# Shaping a nanobody against translation machinery-associated protein 16

A tyrosine sits on one helix of translation machinery-associated protein 16, from Aulographales, offering a broad aromatic surface to anything that docks there. Beside it runs a second helix carrying an aspartate and an arginine. This was the site for a 124-residue nanobody.

The target, possibly one domain of the full protein: MPASTRVHKVQKQIHKKKGSKISALHANSRDSQRLQRASARDDKLSRQTVLKNKLNQPYIHRISYILSALPAEATILSIPQTQDVLATYLCRHDAELESEKTSRRPGRPASSREAQLKKIRDSEEKEYNSGFWIPDLGDADNVAKFRNWGGTWGGLSVLKFVRITTDGKRLDSSFPPGGKS

The starting nanobody: QVQLVESGGGLVQAGDSLRVSCAGSGFTFSNYFMGWFRQAPGKEREFVASILLRRLPYYADSVRGRFTISRDNAESMMYLQMNSLKPEDTAVYYCAARDLLDFGENPRGDFAYWGQGTQVTVSS

A model of the two together, with the target as the first chain:
């Protein structure tokens, strides 16, 4: 749960217990200080959680796409089949990128959206050249576990991961990404 | 807006072949999981075949080995080659599409976009 939801629950519980006496608790600075300290700690935890979720979202999106692209009867995908899925995924913004380019006057700077999409495309191409991080689709037990994944970051910890390159190499990897195999 | 238009249906004899086509417009065709469904009179619509990529077709058991699904992303076309047709293949055949980037609550089961259908009639 987000840390802001947790702070909201604590404030709601205090209001429920005390009713309109929150103003009267101003005379008891000990309760006031406890509430302020709890809120400050929860704000810090909320910011750290938001940053981690933000860093993980591109991976969640890619893994969700791969799950959506798995044929219902597939027990595994071969390396070439996996490369087809990844190539399709990397090109997902090409139509929007072309539209942004053709609607812009020649010589003008890229729009904010165009720059964002270009950055995503370049980053993913760079990763794919050295090894695109995905669940291991060549292992039938891992694919079966993957089909049961509920879309959460923590739920990925039970899966085996690999890196697949544009030239078809398979390298063992880990959860979270960035581990060596 | 997504549009799907089927063509190529007709009346054929049992044992004949027929090819139906689906033209897609208003979307990036390669980003879509594509499929064929059919509905006979008085029956529920049933799955026939689906395809993500040239190497990832999937078929209902009743048509496996007789039907071949294919797609041409450059032309925004999907095809269903139907060989060894039987009277029980008589149905309206529907083209269907699902956005691969829309992971919703049921990303594997629900096709969101449908054509008007093309009639295939196989006489005995």
């Amino acid at each position: 749960m987000p840390a802001s939801t947790r702070v909201h629950k604590v404030q709601k519980q205090i209001h429920k217990k005390k009713g309109s006496k929150i103003s009267a608790l101003h005379a008891n600075s000990r309760d006031s200080q406890r509430l302020q300290r709890a809120s400050a700690r929860d704000d810090k935890l909320s910011r750290q959680t938001v940053l981690k979720n933000k860093l993980n979202q591109p991976y969640i999106h890619r893994i969700s796409y791969i799950l959506s692209a798995l044929p219902a009867e597939a027990t595994i995908l071969s390396i070439p089949q996996t490369q087809d899925v990844l190539a399709t995924y990397l090109c997902r913004h090409d139509a929007e990128l072309e539209s942004e380019k053709t609607s812009r006057r020649p010589g003008r700077p890229a729009s904010s959206r165009e720059a964002q999409l270009k950055k995503i495309r370049d980053s993913e191409e760079k990763e794919y050249n050295s090894g695109f991080w995905i669940p291991d689709l060549g292992d039938a037990d891992n694919v079966a576990k993957f089909r049961n994944w509920g879309g959460t970051w923590g739920g990925l910890s039970v899966l085996k991961f690999v890196r697949i390159t544009t030239d078809g190499k398979r390298l063992d990897s880990s959860f979270p990404p960035g581990g060596k195999s | 807006q997504v549009q799907l238009v089927e063509s190529g249906g007709g009346l054929v004899q049992a044992g004949d072949s027929l090819r139906v086509s689906c033209a897609g417009s208003g979307f990036t065709f390669s980003n879509y999981f594509m499929g064929w469904f059919r509905q006979a009179p008085g029956k529920e619509r049933e799955f026939v075949a689906s395809i993500l990529l040239r190497r990832l077709p999937y078929y209902a058991d009743s048509v496996r080995g007789r039907f071949t699904i294919s797609r041409d992303n450059a032309e925004s076309m999907m095809y269903l080659q139907m060989n060894s047709l039987k009277p029980e293949d008589t149905a309206v055949y529907y083209c269907a599409a699902r956005d691969l980037l829309d992971f919703g609550e049921n990303p594997r089961g629900d096709f969101a976009y449908w054509g008007q259908g093309t009639q295939v009639t196989v006489s005995s």

All structures and binding outcomes here were estimated by computation, and none was measured. Residues are numbered sequentially along each chain, not by an antibody scheme.

At the start, the binder's CDR3 covered that tyrosine, Y65, with L100, L101 and F103, while R98 hydrogen-bonded to the target's S68. In CDR2, L53 and R55 met the target's D84, and L56 and Y58 rested against its Q81 and E73. A script chose the mutations, applying each set to the best design so far, called the baseline.

## Design 1

With L53->S + R55->S + L101->F, the complex seemed much more tightly bound in the prediction. In CDR2, a leucine contact and an arginine salt bridge with the target's D84 gave way to hydrogen bonds from both serines, and the S55 backbone bonded to the target's Q81. In CDR3, F101 kept the leucine's contacts with the target's Y65 and R92 and also reached Y89, while the binder's L100 gained a backbone hydrogen bond to S68.

Small hydroxyl groups suit an exposed carboxylate, and a ring suits a tyrosine-lined surface, though neither change can take sole credit. This design became the baseline.

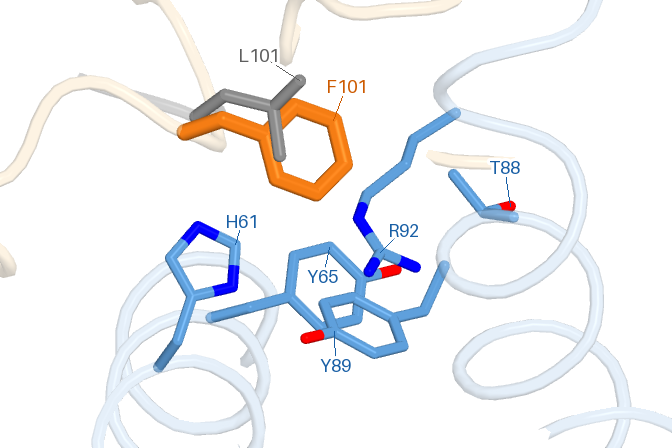
L101->F near the target's H61, Y65, Y89 and R92, with the old side chain in gray, the new one in orange and target residues in blue. Only one of the repeated predictions is pictured each time, with dashes for its possible hydrogen bonds; only those that persist from model to model count as bonds in the text.

## Design 2

S30->L + S53->F, compared with the baseline, was predicted to reduce affinity sharply. Position 30 in CDR1 only grazed the target's T88 with either side chain. F53 gave up the serine's hydrogen bond to D84 and merely brushed D84 and T88. The binder's S55 also lost its bond to Q81, and Y58 its contact with E73. A bulky nonpolar ring was probably a poor partner for the aspartate, and the baseline stayed.

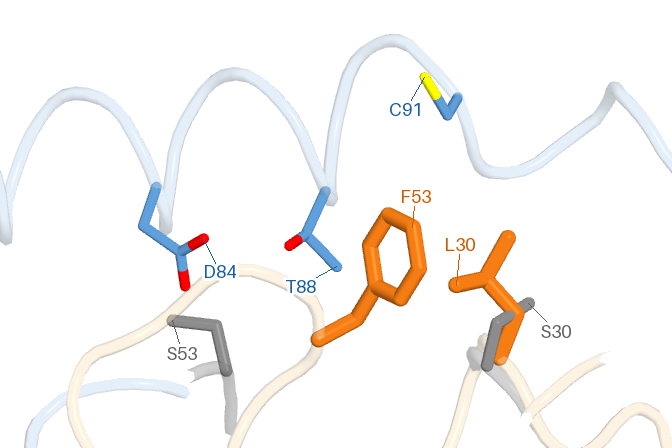
S53->F and S30->L beside the target's D84, T88 and C91.

## Design 3

Upon S55->K + Y58->K, the complex was predicted to form less readily. K55 made a salt bridge with the target's D84 and leaned on P80, but its backbone hydrogen bond moved from Q81 to D84. K58 traded the tyrosine's contacts with P71 and E73 for a bond to the backbone of the target's A72. Pairing charges looks attractive, but an exposed salt bridge often gains little over contact with water. Neither lysine was kept.

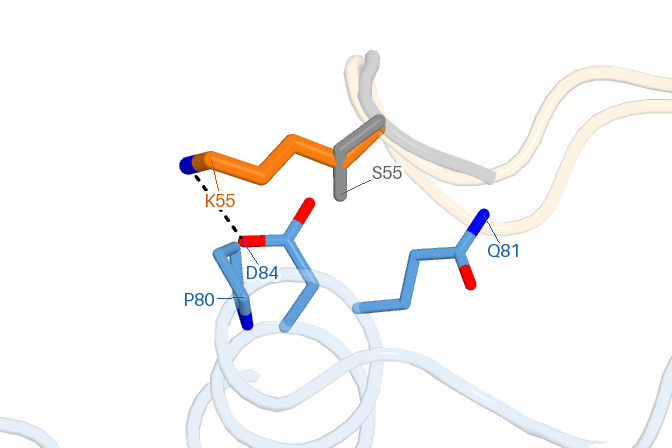
S55->K with the target's P80, Q81 and D84.

## Design 4

The P57->T + P107->G variant's predicted grip on the target was tighter than before. Position 57 in CDR2 had no lasting target contact either way. In CDR3, P107 had only skimmed the target's S68, whereas G107 formed a backbone-to-backbone hydrogen bond with it. Glycine has the amide hydrogen and flexibility that proline lacks, which may have let the loop settle against the helix.

The binder's N31 also gained contact with the target's R92, while L52 left A69 and R108 left L67. Both mutations entered the baseline.

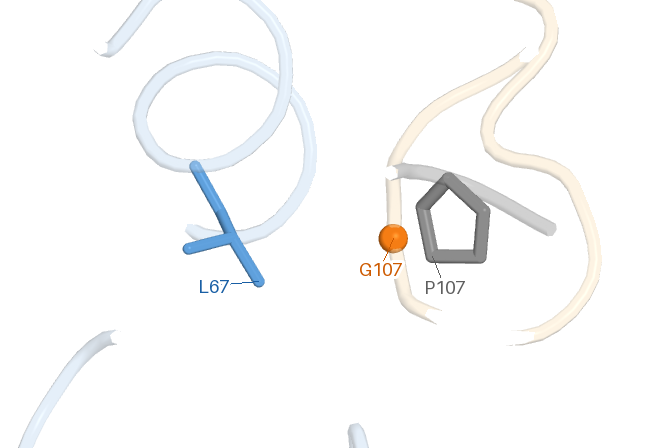
P107->G near the target's L67.

## Design 5

With R98->W + F103->N + G107->I, the modelled complex seemed far more loosely bound. No reliable placement emerged, so the new contacts are unknown. In the baseline, R98 and G107 hydrogen-bonded to the target's S68, and F103 lay across H61, S64, Y65 and S68. Disturbing that polar network and removing the ring together may have unseated CDR3. The baseline was unchanged.

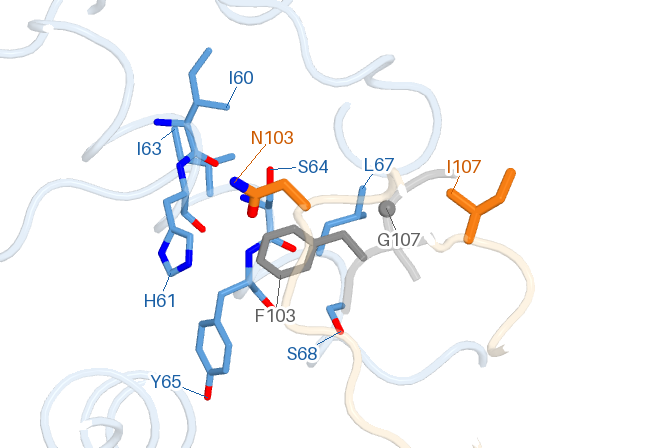
F103->N and G107->I laid onto the earlier design's pose, near the target's H61, S64, Y65, L67 and S68.

## Design 6

S30->R + L52->Y + R108->Q was predicted to lower affinity greatly relative to the baseline. R30 stayed on the fringe, near the target's T88 and C91. Where L52 had touched V85, Y52 spread across A69, V85 and T88 and hydrogen-bonded to Y65, T88 and the V85 backbone. Q108 replaced the arginine's faint contacts with a bond to the backbone of the target's L70.

However, the binder shifted, and its N31 lost hold of R92. The tyrosine may have gained its contacts at the expense of the overall fit. The design was dropped.

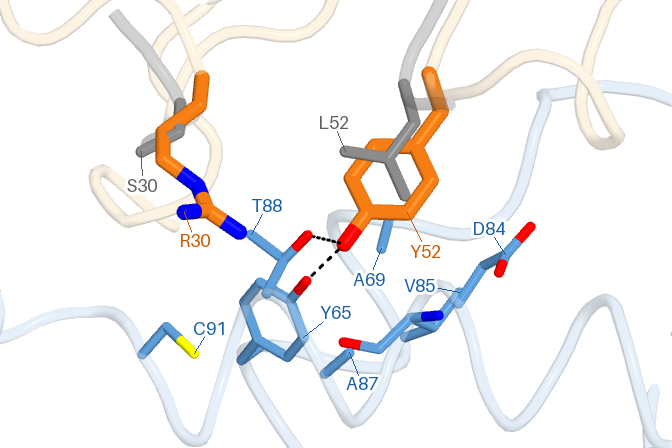
L52->Y and S30->R among the target's Y65, A69, V85, T88 and C91.

## Design 7

Upon N31->R + F101->Y + F103->Y, the complex formed much less readily in the prediction. R31 lost the asparagine's hydrogen bond to the backbone of the target's R92 and put one positive charge near another. Y101 kept R92 but left H61, Y65 and Y89. Y103 gained a hydrogen bond to H61 but left S68.

The binder moved, and its L100 came off A69. Even an added hydroxyl may be hard to accommodate around the target's Y65, although R31 could share the blame. The baseline held.

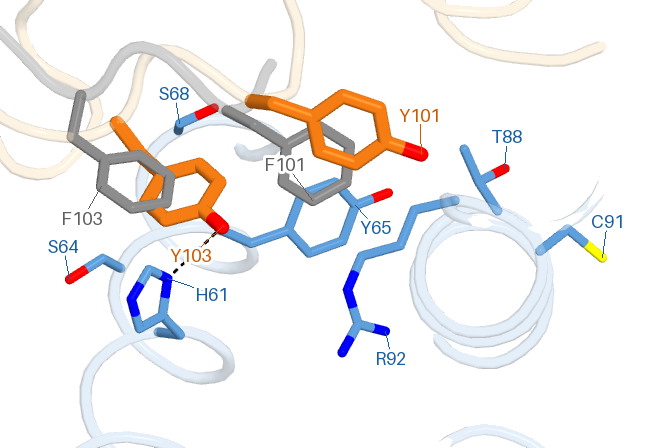
F103->Y and F101->Y around the target's H61, S64, Y65, S68 and R92.

## Design 8

The L56->A + F101->L + F103->H variant's computed grip was far looser than before, and its position on the target was uncertain. Alanine shortened the side chain that had rested on the target's Q81. The other mutations replaced both phenylalanines over H61 and Y65 with smaller residues, one of them polar. Lost nonpolar coverage is a plausible explanation, and nothing was carried forward.

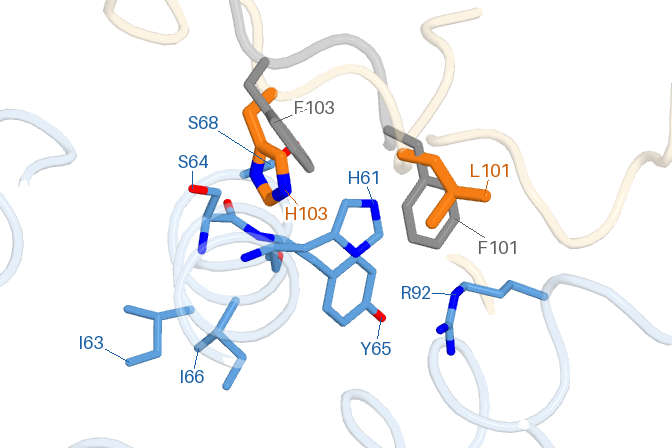
F103->H and F101->L laid onto the earlier design's pose, near the target's H61, S64, Y65, S68 and R92.

## Design 9

With Y32->F + R54->P + T57->P, the predicted complex seemed about as tightly bound as before. None of these CDR1 and CDR2 positions held steady contact with the target in either form, and only the contact between the binder's Y58 and the target's P71 was lost. Proline's return at 57 without evident cost suggests, but does not prove, that G107 mattered more in design 4. The baseline remained in place.

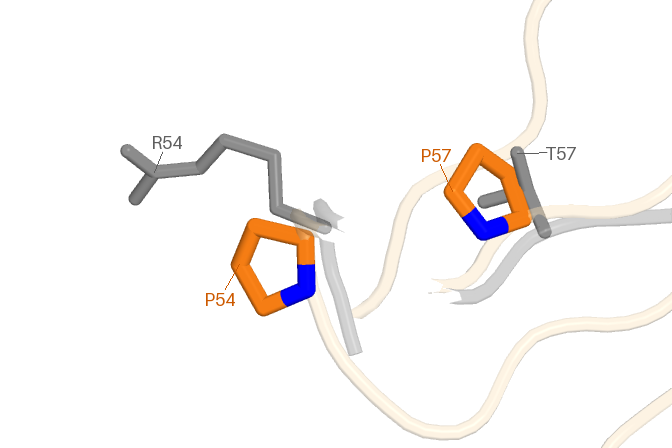
R54->P and T57->P, with no target residue close enough to be drawn.

## Design 10

L56->Y + L100->I + R108->L, set against the baseline, was predicted to reduce affinity steeply. The binder found no dependable docking position. Previously, L56 had touched the target's Q81, L100 had covered Y65 and A69 while its backbone bonded to S68, and R108 had skirted the loop around P71. Isoleucine branches closer to the backbone than leucine and might fit poorly there, but the cause cannot be singled out. The design was set aside.

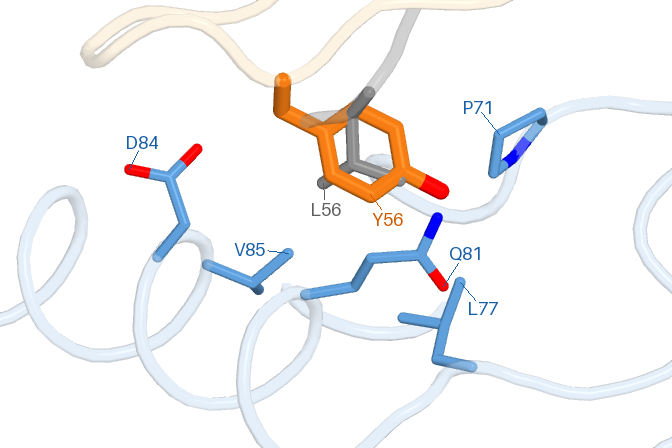
L56->Y near the target's P71, L77, Q81, D84 and V85.

## Design 11

Upon S55->T + Y58->W + F103->M, the complex was expected to form far less readily. T55 still hydrogen-bonded to the target's D84 but lost the backbone bond to Q81. W58 and M103 touched the same target residues as their predecessors. Elsewhere, the binder's N31, L100 and F101 lost contact with R92, A69 and H61, respectively. These conservative-looking swaps apparently loosened the fit across the site, and the baseline stayed.

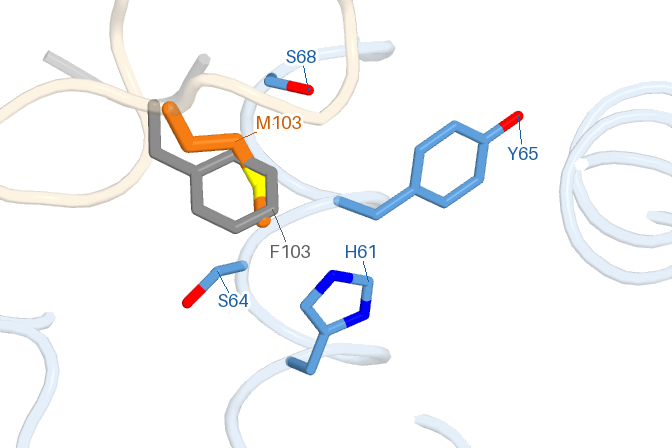
F103->M against the target's H61, S64, Y65 and S68.

## Design 12

The S55->N + L100->Q + G107->Y variant's modelled grip was much looser than the baseline's. N55 lost the serine's hydrogen bonds and hardly reached the target's D84. Q100 hydrogen-bonded to Y65 but gave up A69 and the backbone bond to S68. Y107 also lost its bond to S68, lying instead against the target's S64, G150 and G151.

The binder shifted, bringing its F33 and F47 onto the target while N31 left R92 and L52 left V85. The new contacts seemingly could not replace the old hydrogen bonds, and the design was dropped.

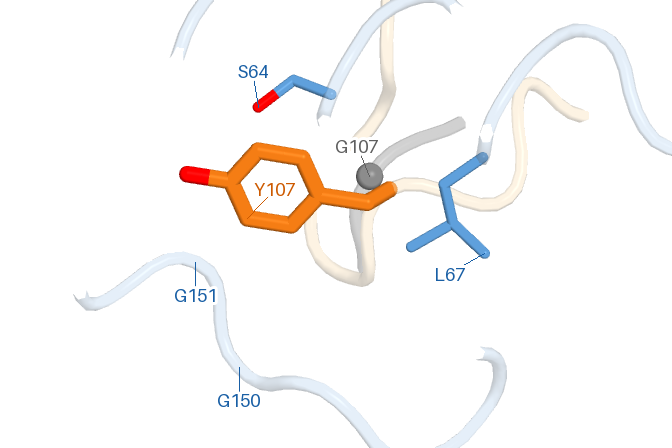
G107->Y with the target's S64, L67, G150 and G151.

## Design 13

With S30->Y + G107->Q + R108->T, the complex seemed far more loosely bound in the model, which gave no trustworthy arrangement. The binder's S30 and R108 had made only glancing contacts, whereas G107 had bonded to the backbone of the target's S68. That makes the lost glycine the leading suspect, since a side chain there may keep the backbones apart. The baseline did not change.

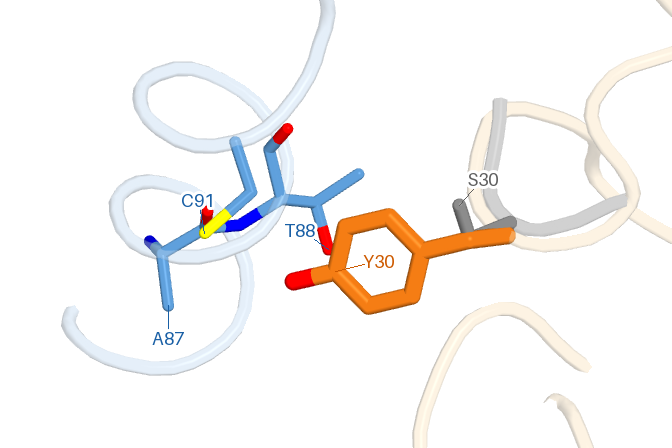
S30->Y laid onto the earlier design's pose, near the target's A87, T88 and C91.

## Design 14

S55->I + L100->I + G107->I was predicted to leave affinity far below the baseline's. I55 lay against the target's P80, Q81 and D84 and kept the backbone bond to Q81, but had no hydroxyl for D84. I100 retained Y65 and its bond to S68 while losing A69. I107 exchanged its own S68 bond for contact with S64 and L67.

The binder's F33 gained P71, but N31 and L52 lost R92 and V85. Nonpolar bulk appeared to be a poor substitute for well-placed hydrogen bonds, and no isoleucine was kept.

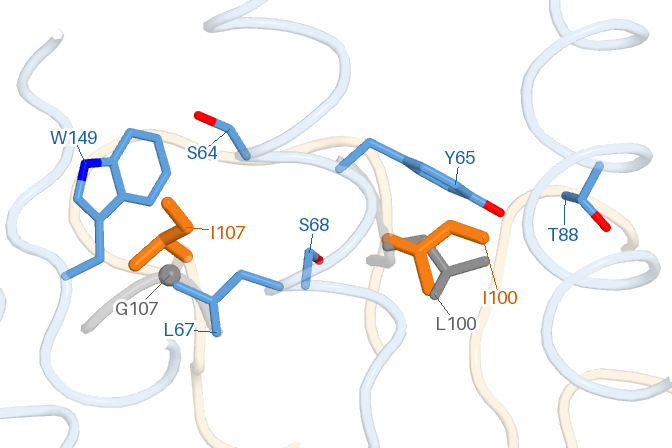
L100->I and G107->I, with the old binder laid onto the new pose, near the target's S64, Y65, L67 and S68.

## Design 15

Upon L52->K + L100->H + F103->L, the complex formed much less readily by computation, and no convincing binding mode appeared. Lysine put a charge where leucine had met the target's V85. Histidine brought polarity to the contact with Y65 and A69, and L103 removed the ring that had spanned H61 to S68. Each change plausibly suited these surfaces less well, and the baseline stood.

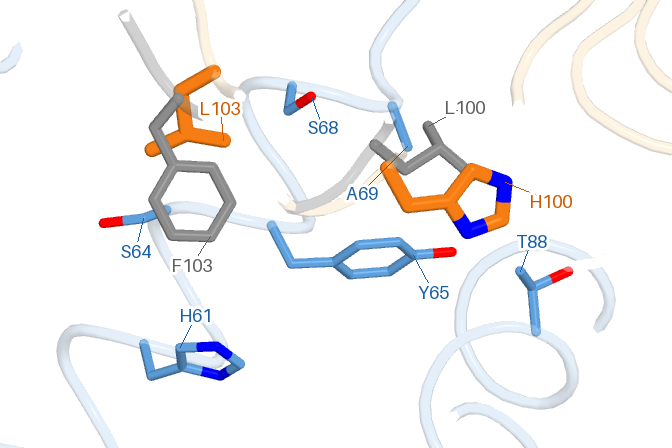
F103->L and L100->H laid onto the earlier design's pose, near the target's H61, Y65, S68 and A69.

## Design 16

The F33->I + Y58->V + N106->G variant's grip was predicted to be tighter than before. In CDR1, I33 lost the phenylalanine's faint contact with the target's A69. In CDR2, V58 only brushed P71, where tyrosine had rested on P71 and E73. Position 106 in CDR3 grazed L67 in both forms, and the binder's L52 moved from V85 to A69.

These contacts do not explain the gain, though smaller side chains may have let the loops settle more comfortably. All three mutations joined the baseline.

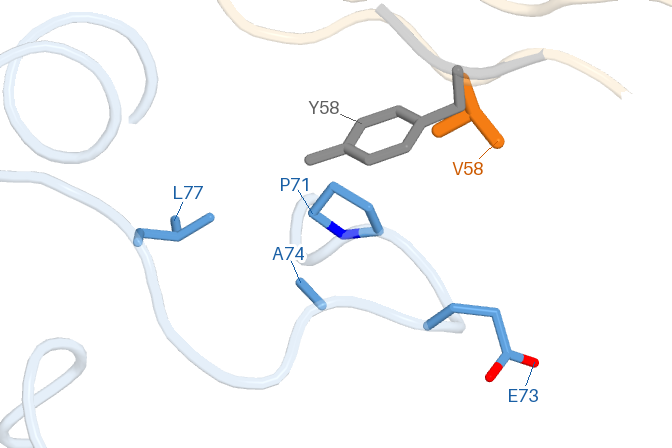
Y58->V near the target's P71, E73, A74 and L77.

## Design 17

With S53->H + F101->E, the predicted complex seemed more loosely bound. H53 lost the hydrogen bond to the target's D84, and the binder's S55 lost its bond to Q81, as had happened with F53. E101 kept only Y65 from the phenylalanine's contacts with H61, Y65, Y89 and R92. It made no salt bridge with R92, so the charge apparently offered little in return for the ring. The baseline was retained.

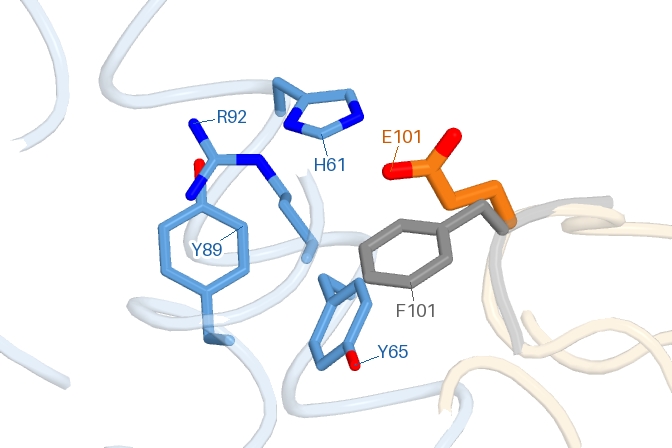
F101->E with the target's H61, Y65, Y89 and R92.

## Design 18

L52->N + S55->L + L56->Q, compared with the baseline, was predicted to reduce affinity severely. The binder could not be placed with any certainty. These mutations inverted the chemistry of CDR2: polar amides replaced the leucines that had touched the target's A69, P71 and Q81, while leucine replaced a serine bonded to D84. That mismatch is a likely explanation, and the design was not kept.

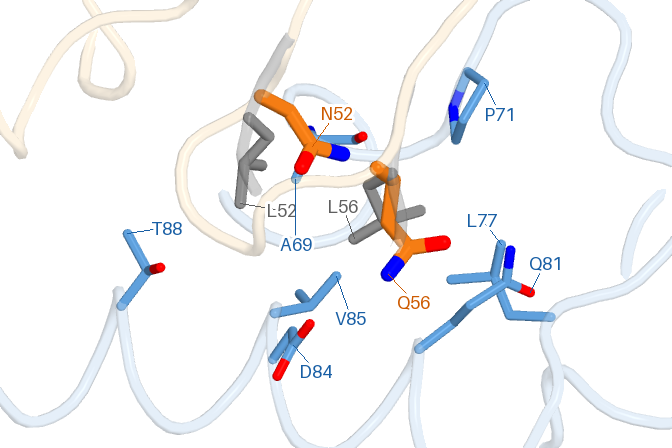
L56->Q and L52->N laid onto the earlier design's pose, near the target's A69, P71, Q81 and V85.

## What this target wants from a binder

Design 16 was the best overall, with a confidently modelled interface and far stronger predicted binding than the start. It carried F33->I + L53->S + R55->S + P57->T + Y58->V + L101->F + N106->G + P107->G.

The final nanobody: QVQLVESGGGLVQAGDSLRVSCAGSGFTFSNYIMGWFRQAPGKEREFVASILSRSLTVYADSVRGRFTISRDNAESMMYLQMNSLKPEDTAVYYCAARDLFDFGEGGRGDFAYWGQGTQVTVSS

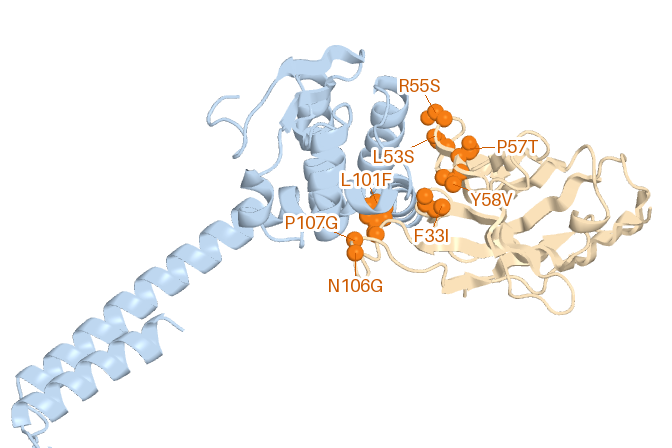
The final complex, with the target in pale blue, the binder in pale orange and side chains that differ from the start as orange spheres.

Because mutations always came in groups, the preferences at single positions are inferences. The predictions favored nonpolar cover for the target's Y65, supplied by L100, F101 and F103, with the rings extending to H61 and F101 reaching Y89 and R92. Next to this, the target's S68 was held by hydrogen bonds from R98 and the backbones of L100 and G107. Glycine was the preferred residue at 107.

On the other helix, the predictions favored small hydroxyl side chains, S53 and S55, facing the target's D84, and N31 bonding to the backbone of its R92. The binder's L52 and L56 supplied modest nonpolar contacts with A69, P71 and Q81. Positions 32, 54 and 57 appeared tolerant, and 58 did not need an aromatic ring.

The predictions disfavored designs with larger side chains at 53, 55 or 107, polar replacements for the interface leucines, or substitutes for F101 and F103, even close relatives. Extra salt bridges or hydrogen bonds did not rescue designs that disturbed the existing fit around the target's Y65, S68 and D84.